Fitting a minibinder to a Hibiscus F-box protein

A valine in a proline-rich loop marks this site on an F-box domain-containing protein from Hibiscus, offering both a greasy side chain and backbone available for hydrogen bonds. All structures and binding effects here are computed, not measured.

The target sequence is: MTTADSSAEETRQQPEKQVPEWSDIPRDIVERVIGYLNWTDRIRIRAVCKAWSTPNHHVPGISKVPWALKINYGEYRLLDPFSGEYIIKDSSIWKEYLVKHFARPCASAYGWILLRKSLFYLQTERLFLYSPFTTEVIKLPDIGVPLPVLPMHQVYAFSLNATSPKCVIFLLHLRRYKINIKLCSAGDHSWKSFEFNCGFDNPCGECAVNAVYAKGVFYCVFTGGQLGAFDVELEEWSILADHPLPGFPTISANLIASGADLWLLNRHVFQSFKLFKFDFSEMRWVYENNLNNRVLFIGTTSFSVAAVGVETSELADTIFCLDGPSYSVRRYGSTYRTSRESQLYRKCSEATEFGMVWIEIPSGGIWRANDLINAA

The starting minibinder, of 66 residues, is: NTKELIKKIKKEFKEKVDKAEFDELEDIARKMLKKAKKHGLSDKELFDLYLFAEKMAKEYLYKKFN

Structure prediction before any mutation:
Amino acid sequence: MTTADSSAEETRQQPEKQVPEWSDIPRDIVERVIGYLNWTDRIRIRAVCKAWSTPNHHVPGISKVPWALKINYGEYRLLDPFSGEYIIKDSSIWKEYLVKHFARPCASAYGWILLRKSLFYLQTERLFLYSPFTTEVIKLPDIGVPLPVLPMHQVYAFSLNATSPKCVIFLLHLRRYKINIKLCSAGDHSWKSFEFNCGFDNPCGECAVNAVYAKGVFYCVFTGGQLGAFDVELEEWSILADHPLPGFPTISANLIASGADLWLLNRHVFQSFKLFKFDFSEMRWVYENNLNNRVLFIGTTSFSVAAVGVETSELADTIFCLDGPSYSVRRYGSTYRTSRESQLYRKCSEATEFGMVWIEIPSGGIWRANDLINAA
Amino acid sequence: NTKELIKKIKKEFKEKVDKAEFDELEDIARKMLKKAKKHGLSDKELFDLYLFAEKMAKEYLYKKFN
């Protein structure tokens, strides 16, 4: 019905206190205003008024587009497409794990990055989860064996926010027709290992390309387009799709989970990119003529964002790609770029020594870490 | 000095990759990085070699599918 009488609470309190005060604005109005702002403006509003900087509630995330984590020797930077770059301020864990050694990003989800400490392959490998937004680090147990060096032999994913006790970290290695899967939950003391026959008819030479998590299942795609699934609860491996016919995928394919949907982008060298959606009733990949009003962010881990928000509606059918140090943007079905998406991530075109990875903004997490400093 | 060593290591790696079966690529990459570490290369130089190995492996797979 009418909420006009709720404004009576405002008039009862505000006229008697102080003149003029920004803090006199009702809290629900402040939260509503903040909900319409991008990340940068939220920071600015908080800096202007203390009442707005001390929220009773977490600030809702309205931006669905990821940031980019830029990796240089001795320095990581976060790129917010709207407000610019931030240098990640040191912490004792950061200095020990990230500045002293190269840590390779392996997967990204929920504002966390799975990192592999590079001891250059002479010692037991270490994996850890890191959030640049909160500066938290979760160390994972020693695996006890060397991990594969080359990316086509080892794929990574994790299932939930790293702070969840139910978060599962997933490693898959394919060699000589054997699938080796290792699992660890946050807080575990060791890794659980599984071995399966790969179930492919193809000769040796197939490799794992990408893995994603959706709804209790880790999905992995292989170079032939084969799709495998590991059910976390059942601890079972299944082959869902043998492979697409000739002319489908190379090592340059990316798997994307979006709700109940599973997408595969084939980035062909001599053709436009081809998108496929997995049909779970027929257990096959189905070619898609468009991105269905979505934006794709392709990289170490790939994300799909609906083009329905304030920040994304202009980006429909756009694909933003990070491939090592390389950055490119294109529209699905063509090579034309729009000027808007080019401006949003323009600094991804600047050289980085060791590459970039997409990172999601945490949906319910801590915002502004004291360890971020805007780079001029 | 180290630039010439790095060039030699990259050349030897590429020659081994060109002759290799797919199942041998991991062992070749691992041996190259171990050798480079023993020669005292910096962490930055070792990461450069890692990126080169990744590039060569991707090119190998691209040729395989064409």

The binder approaches with its second and third helices. Helix 2 runs along the target's loop around V149, while helix 3 stretches from the target's F102 to its T223. Each mutant is built on, and compared with, the best design so far, the baseline.

With E26S, in helix 2, predicted affinity increases. The glutamate lies against the target's P148 and V149 and hydrogen bonds to the backbone of V149 and L150. Serine keeps all of this and adds a bond to the target's H153, which also engages the backbone of binder F22. A short polar side chain probably lets the helix settle against the loop more comfortably. This mutant becomes the baseline.

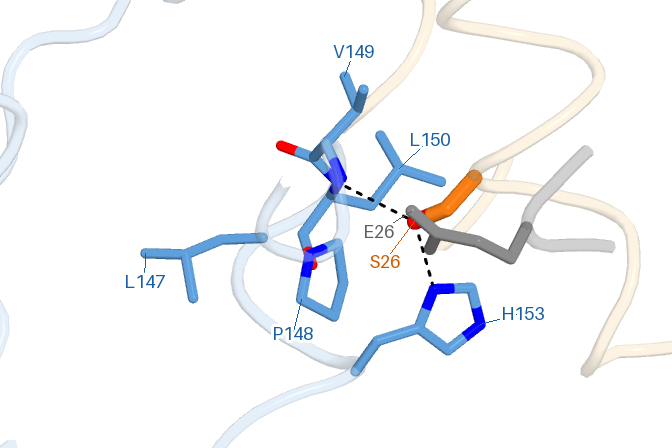
E26S, with the old side chain in gray, the new one in orange, and target residues L147 to L150 and H153 in blue. Each close-up shows one of several predicted models, with close polar atoms joined by dashes; the text follows the consensus of the predictions, so the two can differ.

Combining A29F and A57W makes predicted binding far weaker. In helix 2, F29 meets the target's V149 and L150 just as the alanine does. In helix 3, position 57 extends its reach from the target's M152 to L150 and H153. Meanwhile binder F22 loses M152 and its bond to H153, which suggests that one or both new rings crowd the interface. Neither is kept.

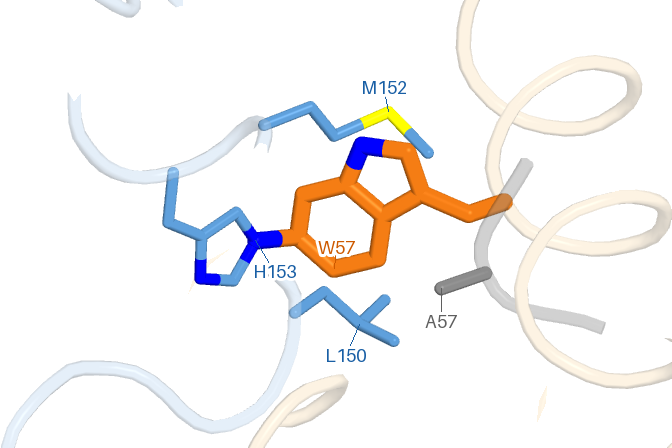
A57W beside target residues L150, M152 and H153.

The next mutant carries A29E and F47P, and the modelled interface deteriorates severely. No reliable bound arrangement emerges, so there are no new contacts to inspect. In the baseline, binder F47 nestles among the target's F102, R104, S118 and F354. Proline would remove that ring and could disturb helix 3, while glutamate at 29 would put a charge against hydrophobic loop residues. Either might be responsible.

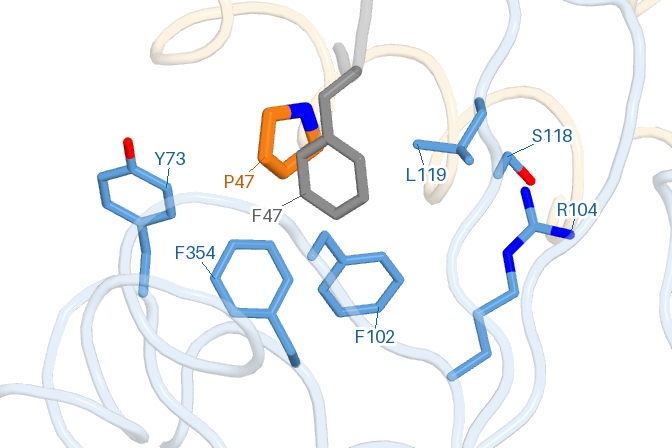
F47P with target residues including F102, R104, S118 and F354.

Predicted affinity decreases sharply for D23E with A29Y. The aspartate rests against the target's R175, whereas the glutamate only grazes it. Y29 still reaches the target's V149 and L150, but binder S26 loses its packing against the loop and F22 leaves the target's M152. The resemblance to the mutant containing A29F suggests there is little room at 29, although neither ring is tested alone.

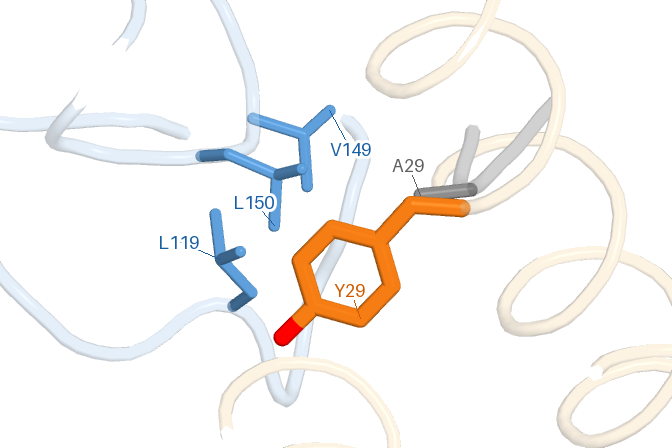
A29Y near target residues L119, V149 and L150.

K44D, early in helix 3, leaves predicted binding about the same. The lysine leans on the target's Y73 and F102, and the aspartate finds no lasting partner. Since even a charge reversal is tolerated, those contacts seem to contribute little. The baseline keeps K44.

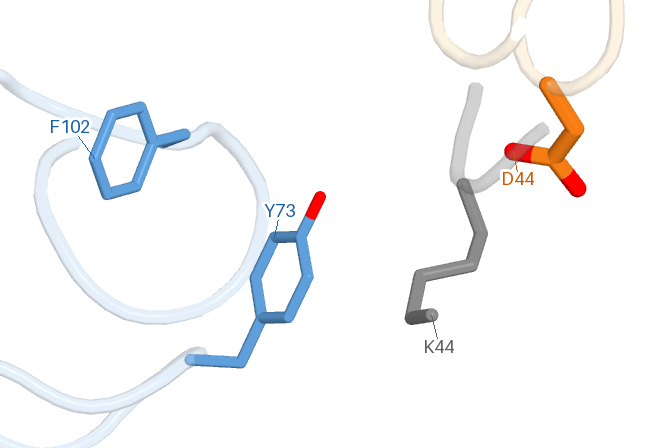
K44D with the target's Y73 and F102.

L25F and Y50Q together give stronger predicted binding. In helix 2, L25 only brushes the target's L150 and H153, while phenylalanine sits properly against L150. In helix 3, Y50 covers the target's S118, V149 and P151, and glutamine retains the V149 contact. Better hydrophobic packing at 25 or less bulk at 50 could explain the gain, but the two cannot be separated. Both changes join the baseline.

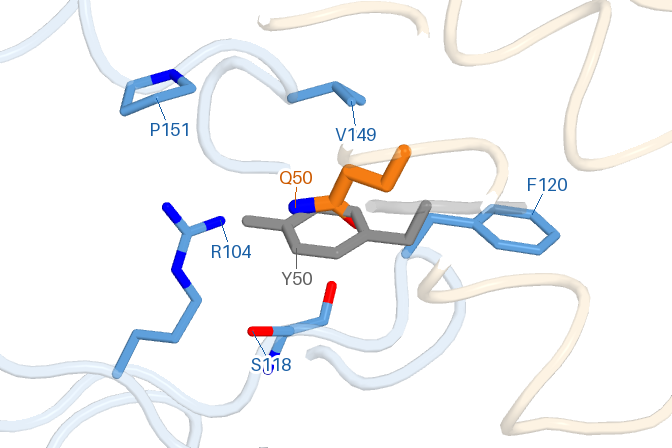
Y50Q among target residues R104, S118, F120, V149 and P151.

When F25I is paired with L33K, both in helix 2, predicted affinity decreases greatly. Each position keeps its target partner, L150 for 25 and F120 for 33. The losses come elsewhere, as binder K34, F47 and Q50 slip off the target's F120, S118 and V149, respectively. A branched residue at 25 or a charge at 33 may alter how the helices sit together. The baseline stands.

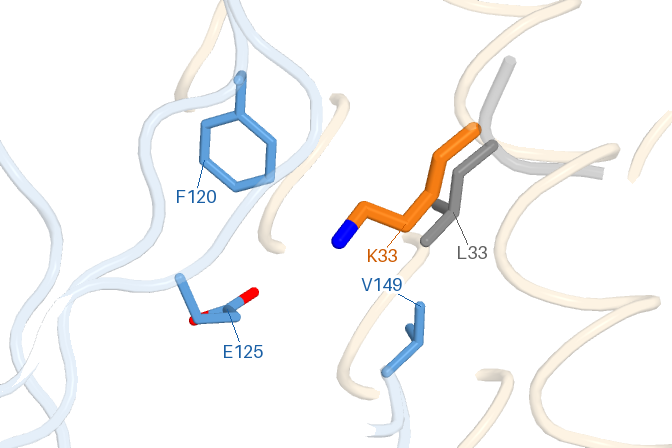
L33K alongside the target's F120, E125 and V149.

With K64L, near the end of helix 3, predicted affinity is essentially unchanged. The lysine merely skims the target's C204 and G205, and leucine makes no consistent contact, so the added hydrophobic surface apparently has nothing to cover. K64 stays.

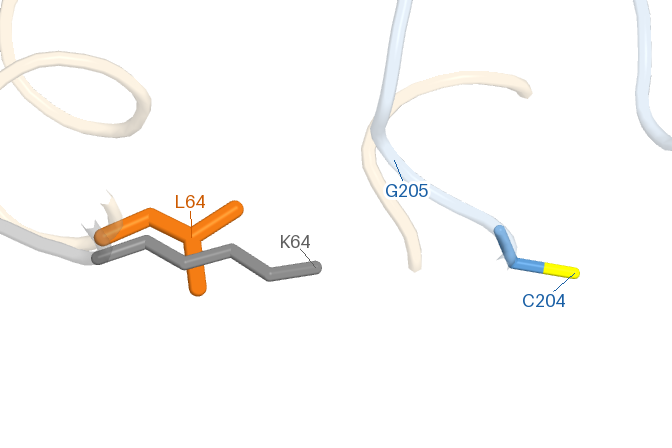
K64L with target residues C204 and G205.

D23Y and I28L come next, both in helix 2, and the modelled interface improves. D23 touches the target's R175 and hydrogen bonds to the backbone of R176. Tyrosine gives up that bond and lies against both arginines, whose flat charged groups generally suit an aromatic ring. Position 28 has no persistent target contact before or after, though leucine could help by favoring the helix. The tyrosine is the more visible explanation, but it is not isolated. Both changes are carried forward.

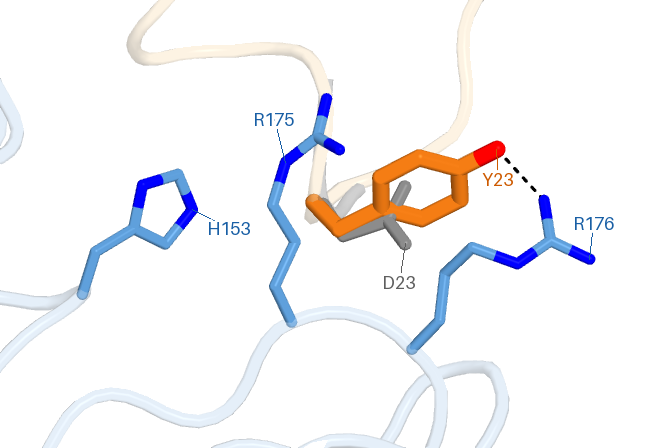
D23Y beside the target's H153, R175 and R176.

The helix 3 pair K58R and F65Y makes no appreciable difference to predicted binding. Arginine, like lysine, hardly reaches the target's M152 and I251, and either ring at 65 rests on its T223 and P249. These conservative changes preserve the same contacts and are not adopted.

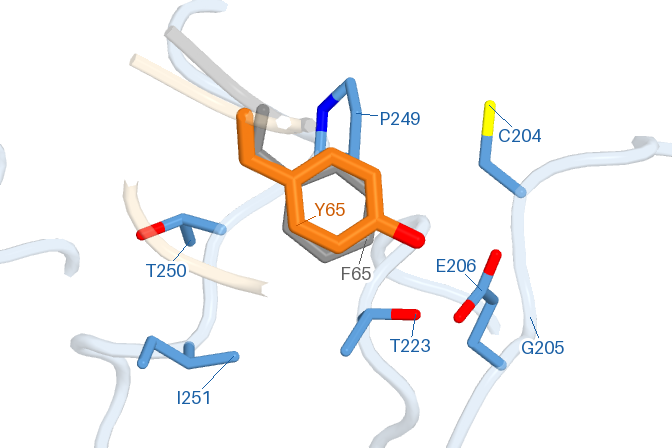
F65Y, from the paired mutant, with target residues including T223, P249 and I251.

For S26I with D27E, predicted binding is much weaker. Isoleucine has no hydroxyl, and position 26 loses its hydrogen bonds to the target's V149, L150 and H153, keeping only glancing contact with the loop. Next door, E27 fails to maintain the salt bridge from D27 to the target's R175, despite having the same charge. Binder F22, Y23 and A29 also lose contacts, as though this stretch of helix 2 has loosened. Both changes are dropped.

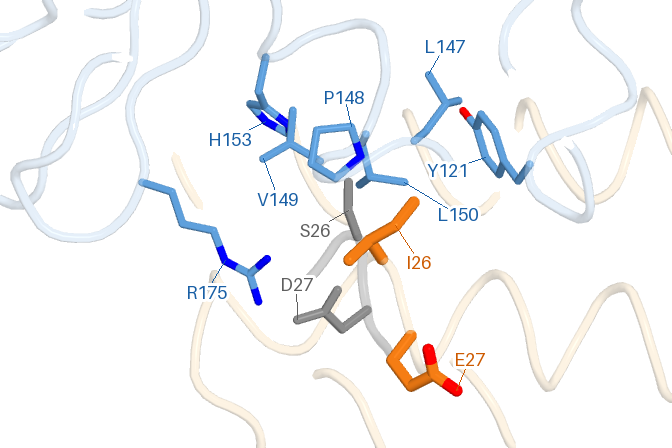
S26I and D27E with target residues including P148, V149, L150, H153 and R175.

L33Y alone causes a large decrease in predicted affinity. Leucine sits against the target's F120, whereas tyrosine meets V149 instead. Binder L46 picks up F120, but K34 and K37 lose it, and D43 leaves the target's L119. The larger, more polar ring probably upsets the fit around F120. A preference for a moderate, nonpolar side chain would also agree with the mutant containing L33K.

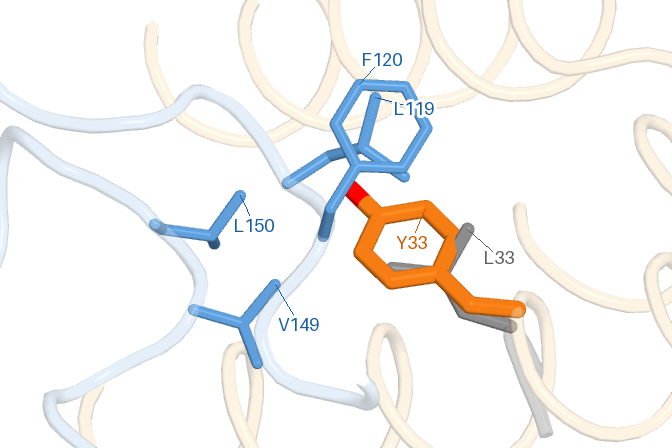
L33Y amid target residues L119, F120, V149 and L150.

With F65Y by itself, predicted binding stays roughly level. The ring remains on the target's T223 and P249, and the tyrosine adds a hydrogen bond to its E206. At the edge of an interface, such a bond may do little more than replace one to water. F65 is retained.

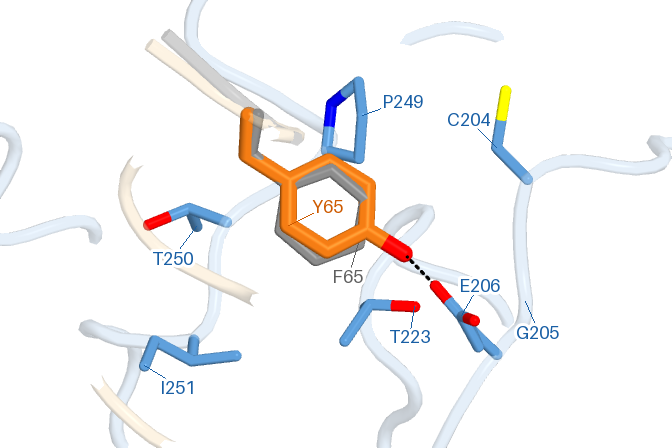
F65Y as a single change, with target residues including E206, T223 and P249.

The best design overall carries D23Y, L25F, E26S, I28L and Y50Q. Its predicted binding is far stronger than that of the starting design, and its interface is modelled with confidence.

Its sequence is: NTKELIKKIKKEFKEKVDKAEFYEFSDLARKMLKKAKKHGLSDKELFDLQLFAEKMAKEYLYKKFN

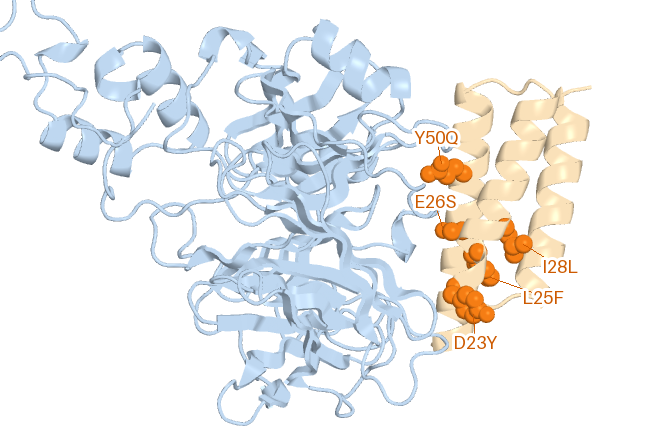
The whole final complex, with the target in pale blue, the binder in pale orange and the changed side chains as orange spheres.

The predictions favor a binder that fits closely against the target from P146 to H153. The clearest preference is for a small hydrogen-bonding residue, serine, at binder position 26, with R30 and Q50 also bonding to the loop's backbone in the best design. Around this center, the favored arrangement puts aromatic binder residues on target patches: F22 on M152 and H153, Y23 on R175 and R176, and F47 among F102, R104 and F354. It also keeps the binder's short acidic D27 paired with the target's R175, and its nonpolar L33 against F120.

The changes to avoid are tyrosine at binder position 33 and, on the less certain evidence of paired changes, bulk at 29 or 57, charge at 29 or 33, isoleucine at 25 or 26, and proline at 47. The changes tried at 44, 58, 64 and 65 hardly move predicted affinity, so the fit around the target's V149, F120 and R175 deserves attention first.